Antibody Fv mutants against a Bacteroidota fructose-6-phosphate aldolase

A phenylalanine in a loop was the most distinctive residue at this site on fructose-6-phosphate aldolase from Bacteroidota. The rest of the site ran across strands and loops, mixing aliphatic and aromatic side chains with lysines and arginines.

Target sequence: MYIIKVKGKAKIPDYIQLRDDNFVLIAYFRADRPLKNLDKYGLEGKEEALQEVINQLPFGKIQALDI

Starting Fv: VH: EVQLVESGGGLVQPGGSLRLSCAASGFTLGDFDTNWVRQAPGKGLEWVGEIYSRSLWGTTHYAESVKGRFTISRDDSKNSLYLQMNSLKTEDTAVYYCARLHVDYFTDDPDLWYESPWGQGTTVTVSS VL: DIVMTQTPLSLSVTPGQPASISCKSSQSLGEDDDGPPLNWVLQKPGQSPQRLIYERSNRSSGVPDRFSGSGSGTDFTLKISRVEAEDVGVYYCMQHLRLPTFGQGTKLEIK

Computed backbone of the complex, before any changes:
């Protein structure tokens, strides 16, 4: 699974994309909102770990998500 | 200003091959995800496949109905997209569009993020 | 693949009257607060498709404000508050959360 933080501009918020091992988009949500419904991505119970990754993630750079 | 133009459609026999082209202007193709979409006569839109931006290494994906027979490629020097169609079947008869289907936030130019160009389409007829 | 199901498949509307098109996905496309990856596309007679609505509720440039999109999860709606003659064509919902898929289309005609 891969993660990328996309920088917003003006009134557009920053977004998070989760992508599978083939880079297919599987989740797309605002970076400034509480994490929820992670069970459908296999990340149930990992809300705090994912939030910490998001907080440290540079914009525009795809990274492997190993949590 | 932002434009896609398809070409290369024609009449071909079942089992034949055809290569479609899509030329882009007003934006750099390799900065965005680009798609092929087809429409059979009297039918709805059907997604055929996509090629991702260079940021995702130009990864390609295909609809199950064309997987193994169709190949998408991009030539950055010509700012052009291609659809190589092999082992054509009568059910591949359609107008083929190239298009940007969704907002893409990978570039620093937000004026281009929300553009959703579709070409005029090129007609492929697979018939004996 | 995510299956997109539109209802109705055909509409006949008197000019000036409202129209509503439903689109249901086989999987959730996202929560109410996030712009789900759901677009509405219009193909006018003899023309290429054009995007009307992106991320559920955002109008593309040049789209009149009589068009509005709403919904969340699996249920989405396109509304036209007052149908005009230029609105004739086929309306498709399309998702891009997974590999892109289209609904079957809804043909809008004027009575």

Every structure and binding outcome here was computed, and none was measured. HC and LC mark the antibody's heavy and light chains, and numbering is sequential along each chain. Each mutant was built on and compared with the parent sequence, meaning the best design up to that point.

1. HC p.Tyr105Trp enlarged a CDR-H3 aromatic that lay against target Val6 and Tyr28 and hydrogen-bonded to the latter. Taken alone, this mutant was predicted to bind about as tightly as the parent sequence, and it was not kept. The tryptophan touched target Val6 and Gln17 but left Tyr28. Elsewhere, LC Asp34 gained a salt bridge to target Arg30 while losing Phe29, and LC Leu97 lost target Ile26. The gains and losses may have cancelled.

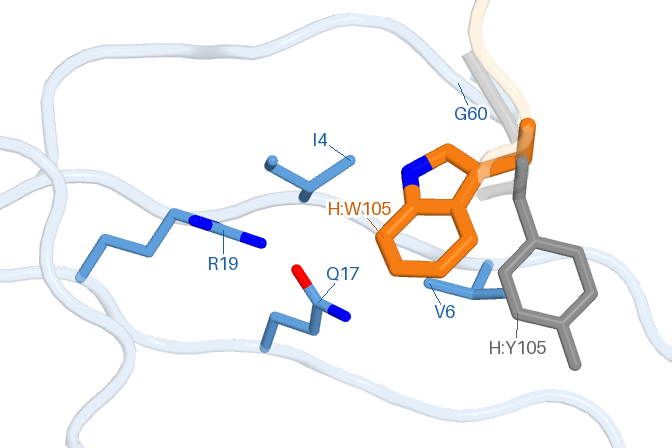
HC p.Tyr105Trp near target Val6 and Gln17, with the old binder laid onto the new pose, the old side chain gray, the new one orange and target residues blue. Only one of the repeated predictions is pictured each time, with dashes for its possible hydrogen bonds; the discussion ignores those that don't recur across predictions.

2. LC p.Asp34Arg reversed the charge of a CDR-L1 residue that touched target Phe29 and hydrogen-bonded to the backbone of Arg30. The predicted binding outcome, relative to the parent sequence, was a loss, so the aspartate stayed. The mutant could not be placed reliably on the target. A long cation may have been unwelcome so close to target Arg30 and Arg33.

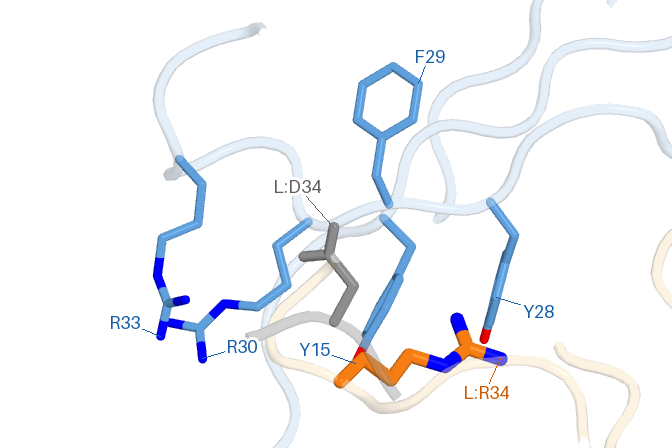
LC p.Asp34Arg laid onto the earlier design's pose, with target Phe29, Arg30 and Arg33.

3. LC p.Asp34Ile replaced the same aspartate with a branched hydrocarbon, removing the carboxylate beside target Phe29 and Arg30. Binding was expected to be on par with the parent sequence, which remained unchanged. The hydrogen bond disappeared, but isoleucine nestled among target Pro13, Tyr15, Tyr28, Phe29 and Arg30, and LC Asp33 also reached Arg30. Nonpolar packing probably compensated, suggesting that this position did not require a negative charge.

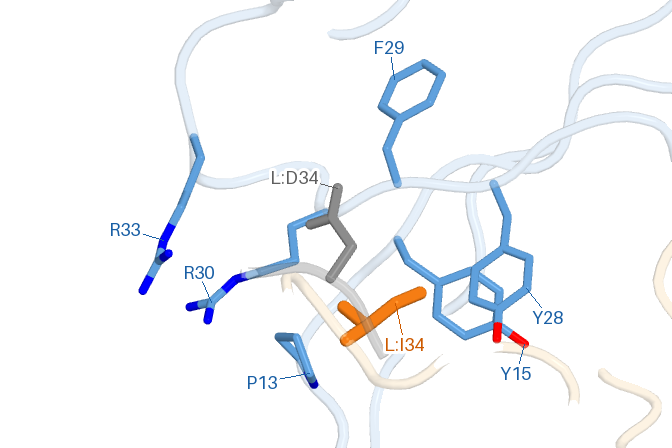
LC p.Asp34Ile with target Pro13, Tyr15, Tyr28, Phe29 and Arg30.

4. LC p.Asp33Glu added a methylene to the CDR-L1 acid that rested against target Arg33 and formed a salt bridge with it. On its own, the mutation was predicted to loosen binding relative to the parent sequence, and it was dropped. No dependable pose emerged. Since the charge was conserved, the likely issue was geometry: the shorter aspartate may have better suited the salt bridge or the loop's shape.

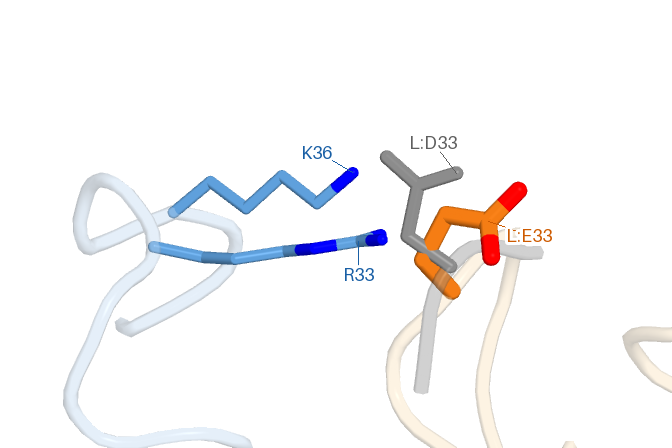
LC p.Asp33Glu with target Arg33 and Lys36.

5. HC p.Leu56Phe put a ring in CDR-H2, where leucine contacted target Arg19 and Ile62. With the parent sequence as the point of comparison, the computed outcome was a wash, and leucine was retained. Phenylalanine kept those partners and added target Ile4 and Phe23. There was apparently room for a larger hydrophobe, although its wider reach brought no clear benefit.

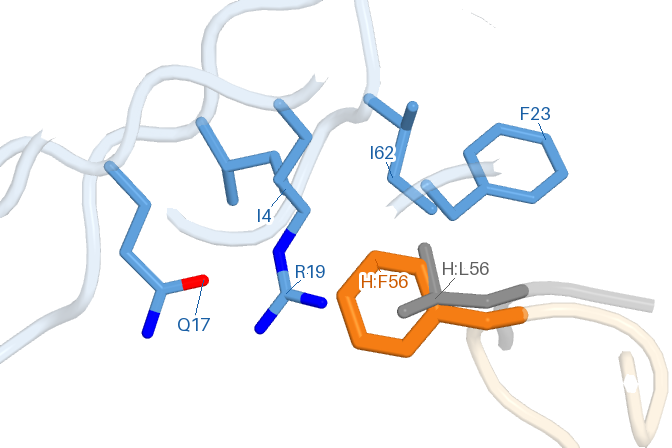
HC p.Leu56Phe with target Ile4, Arg19, Phe23 and Ile62.

6. LC p.Pro37Val changed a CDR-L1 proline that had no consistent contact with the target. The mutant was expected to bind more strongly than the parent sequence and took its place. Valine settled against target Tyr28, and nearby LC Gly35 formed a main-chain hydrogen bond with the backbone of that same strand residue. Removing the proline's constraint plausibly let the loop line up with the strand, while valine supplied a nonpolar surface for the tyrosine.

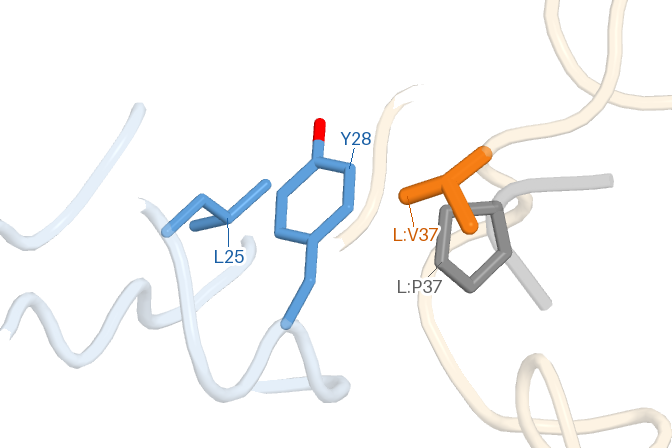
LC p.Pro37Val with target Leu25 and Tyr28.

7. LC p.Pro100Thr replaced a CDR-L3 proline, also without a persistent target contact. Taken alone, this mutation was predicted to tighten binding over the parent sequence, and it was carried forward alongside LC Val37. Threonine made no lasting contact either, so the contacts did not explain the result. An indirect effect was possible, since the preceding LC Leu97, Arg98 and Leu99 lay along target Val24 and Ile26.

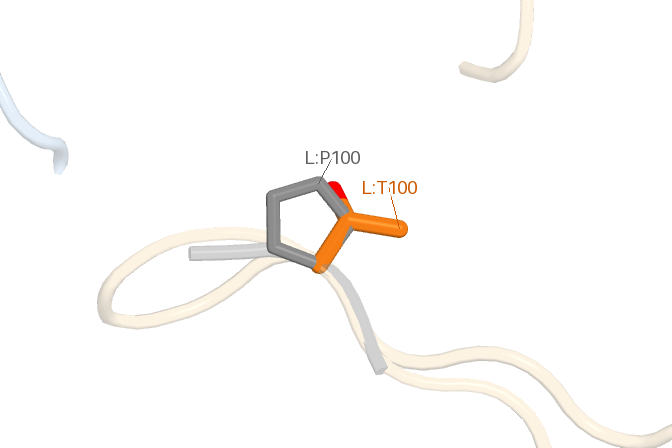
LC p.Pro100Thr, with no target residue close enough to be drawn.

8. HC p.Leu56Ile moved the branch point of the CDR-H2 leucine, which by then touched target Arg19, Phe23 and Ile62. The modelled binding outcome against the parent sequence was a loss, and the mutation was discarded. Isoleucine held only target Ile62, although HC Pro110 picked up target Lys9. Branching closer to the backbone probably kept the side chain from spanning the patch as leucine and phenylalanine had.

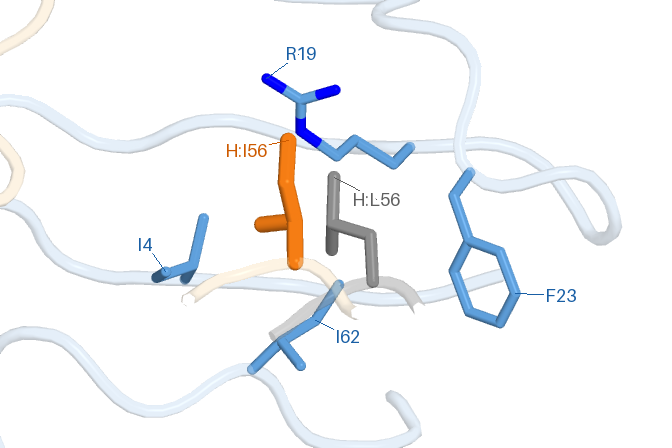
HC p.Leu56Ile with target Arg19, Phe23 and Ile62.

9. HC p.Ser55Met lengthened a CDR-H2 residue that only grazed target Ile62. Predicted binding was level with the parent sequence, so serine stayed. Methionine merely brushed target Gly60 and Ile62, and HC Pro110 again met target Lys9. The position seemed too peripheral for the extra hydrophobic surface to be usefully buried.

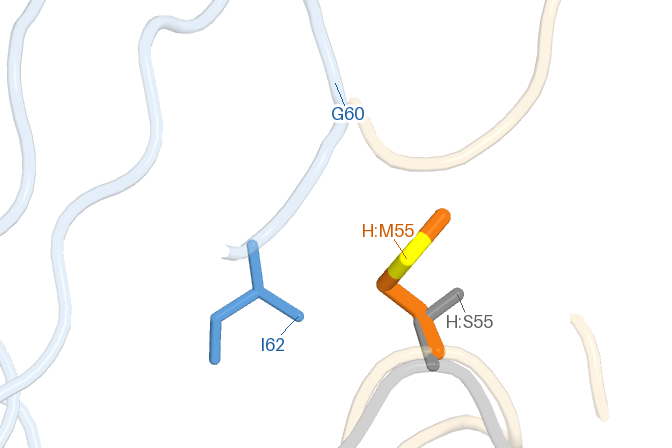
HC p.Ser55Met with target Gly60 and Ile62.

10. HC p.Thr59Leu exchanged a small, polar CDR-H2 residue lying against target Phe23 for a larger, nonpolar one. By itself, it was predicted to weaken binding relative to the parent sequence and was not adopted. Leucine still touched target Phe23, and HC Tyr52 even gained a hydrogen bond to that residue's backbone, so the contacts offered no explanation. Threonine's compact shape or hydroxyl may have helped support the loop.

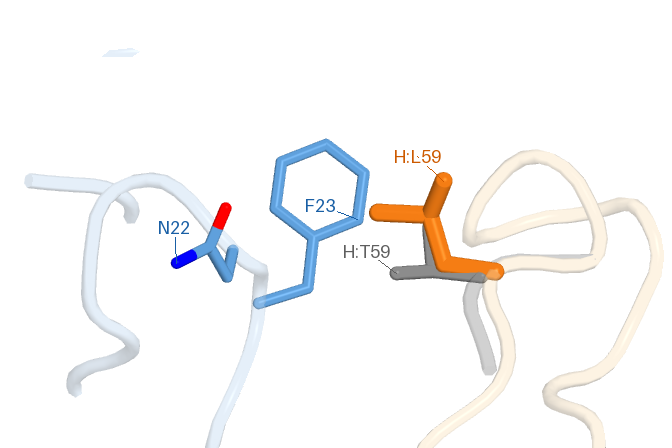
HC p.Thr59Leu with target Asn22 and Phe23.

11. HC p.Tyr52Glu substituted an acid for the CDR-H2 ring that leaned on target Phe23. Compared with the parent sequence, the predicted outcome was a large loss, and tyrosine was kept. There was no trustworthy pose to inspect. The mutation most likely removed aromatic packing and put a charge, costly to strip of water, beside a hydrophobic ring.

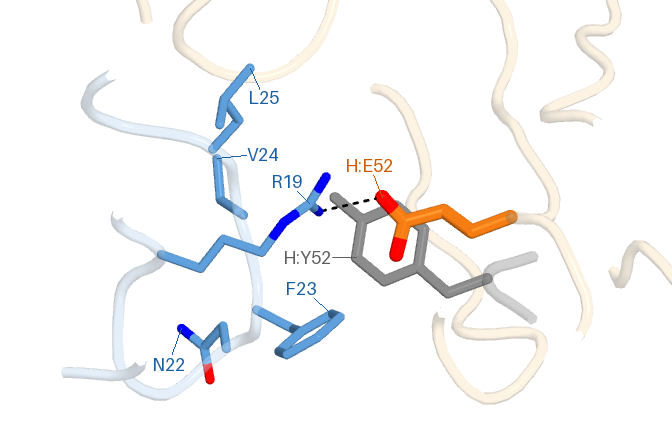
HC p.Tyr52Glu with target Arg19, Asn22, Phe23 and Val24.

12. HC p.Trp57Leu trimmed a CDR-H2 side chain that covered target Phe23 and Ile62. The mutant was expected to bind much like the parent sequence and did not replace it. Leucine kept target Phe23 and gave up Ile62, suggesting that a medium-sized hydrophobe against the phenylalanine was enough here.

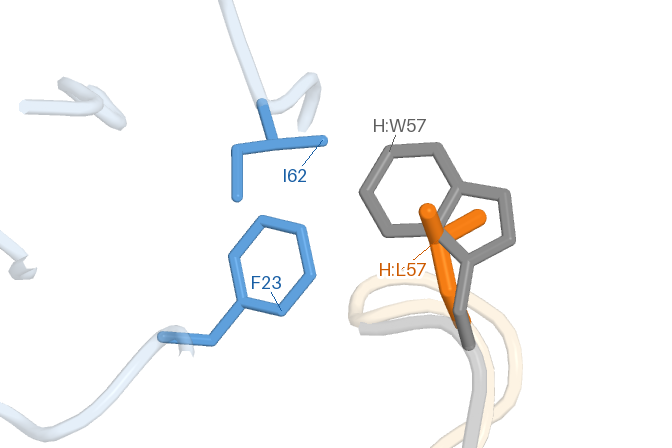
HC p.Trp57Leu with target Phe23 and Ile62.

13. HC p.Leu56Glu introduced a carboxylate where leucine met target Arg19, Phe23 and Ile62. Taken alone, this mutant was predicted to bind far less tightly than the parent sequence, and it was set aside. Glutamate found no stable partner, not even target Arg19, though HC Pro110 gained target Lys9. Together with the other substitutions at this position, that pointed to a need for suitably shaped nonpolar bulk, which a nearby opposite charge could not make up for.

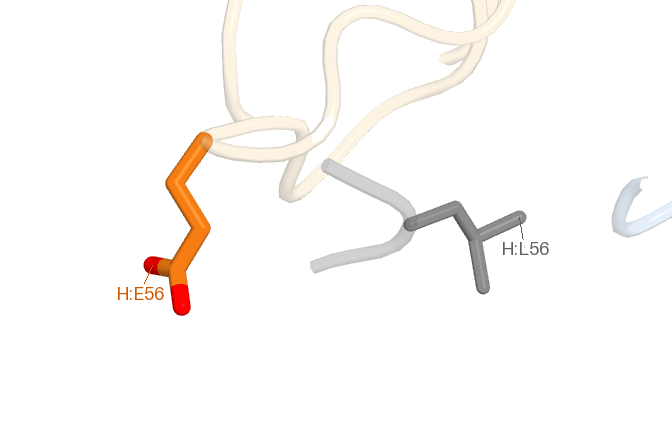
HC p.Leu56Glu, with the old binder laid onto the new pose and no target residue close enough to be drawn.

14. HC p.Trp113Arg placed a flexible cation in CDR-H3, where tryptophan had only skimmed target Lys7. The computed binding outcome against the parent sequence was a gain, and the mutation joined LC Val37 and Thr100. Arginine hydrogen-bonded to the backbone of target Lys7. HC Tyr105 also gained packing against target Gln17 and Tyr28, and HC Phe106 against target Gly60. The new bond may have seated the whole loop better, and because it involved the lysine's main chain, the like charges need not have met.

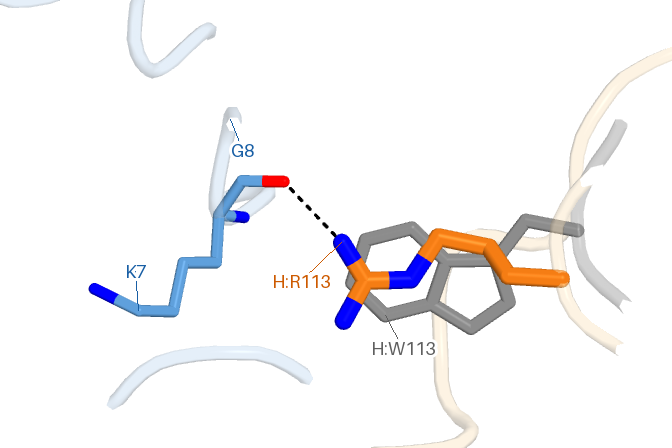
HC p.Trp113Arg with target Lys7 and Gly8.

15. LC p.Pro36Arg replaced a CDR-L1 proline that sat against target Tyr15 and Tyr28. The mutant was expected to show weaker binding than the parent sequence, so proline stayed. Arginine still touched both tyrosines, but LC Tyr54 and Asn58 lost target Ile12. The longer, charged residue, or the loss of proline's rigidity, may have shifted the neighbouring LC surface.

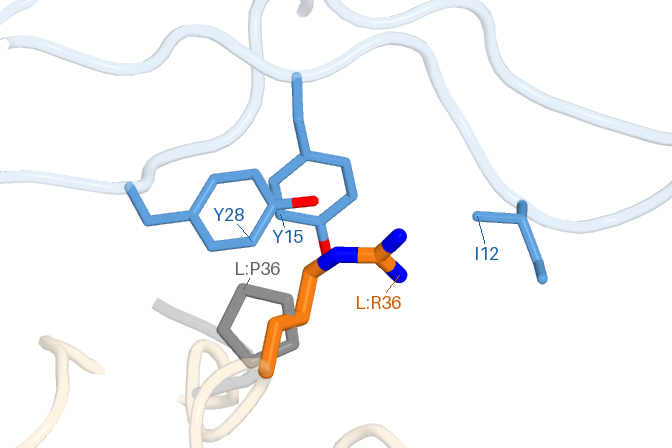
LC p.Pro36Arg with target Ile12, Tyr15 and Tyr28.

16. HC p.Tyr52Phe removed the hydroxyl from the CDR-H2 ring contacting target Phe23. On its own, it was predicted to bind about as tightly as the parent sequence, which was retained. Phenylalanine preserved the contact. Set beside the glutamate mutant, this suggested that the ring mattered and the hydroxyl was dispensable.

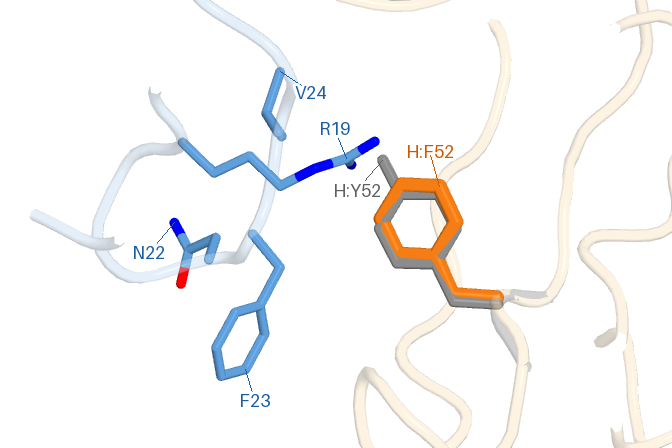
HC p.Tyr52Phe with target Arg19, Asn22, Phe23 and Val24.

The best design overall was LC p.Pro37Val + LC p.Pro100Thr + HC p.Trp113Arg. It was predicted to bind far better than the starting Fv, and its interface was modelled with confidence.

Final Fv: VH: EVQLVESGGGLVQPGGSLRLSCAASGFTLGDFDTNWVRQAPGKGLEWVGEIYSRSLWGTTHYAESVKGRFTISRDDSKNSLYLQMNSLKTEDTAVYYCARLHVDYFTDDPDLRYESPWGQGTTVTVSS VL: DIVMTQTPLSLSVTPGQPASISCKSSQSLGEDDDGPVLNWVLQKPGQSPQRLIYERSNRSSGVPDRFSGSGSGTDFTLKISRVEAEDVGVYYCMQHLRLTTFGQGTKLEIK

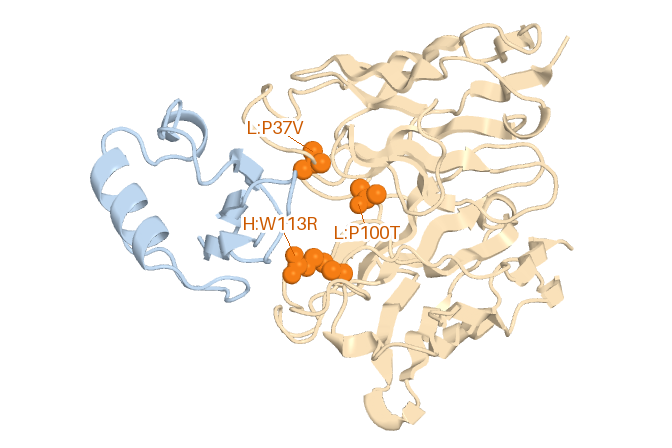
The whole final complex, with the target pale blue, the binder pale orange and the side chains that differ from the start as orange spheres.

Around target Phe23 and Ile62, the predictions favored a largely nonpolar CDR-H2: an aromatic ring at HC 52, leucine or phenylalanine at HC 56, tryptophan or leucine at HC 57, and threonine over leucine at HC 59. In CDR-H3, they favored arginine at HC 113, within reach of the target Lys7 backbone, and accepted either tyrosine or tryptophan at HC 105 against target Val6.

Around target Tyr28, they favored proline at LC 36 and valine at LC 37, with LC Gly35 bonded to the strand's backbone. Aspartate was preferred at LC 33 opposite target Arg33, LC 34 accepted aspartate or isoleucine, and threonine did better than proline at LC 100. HC His61, Phe106 and Tyr114 and LC Leu97 through Leu99 also formed part of the modelled interface, but their preferences went untested.

The predictions argued most strongly against glutamate at HC 52 or HC 56, on the hydrophobic patch. They also disfavored arginine at LC 34 or LC 36, and even conservative changes of shape or reach, namely isoleucine at HC 56 and glutamate at LC 33.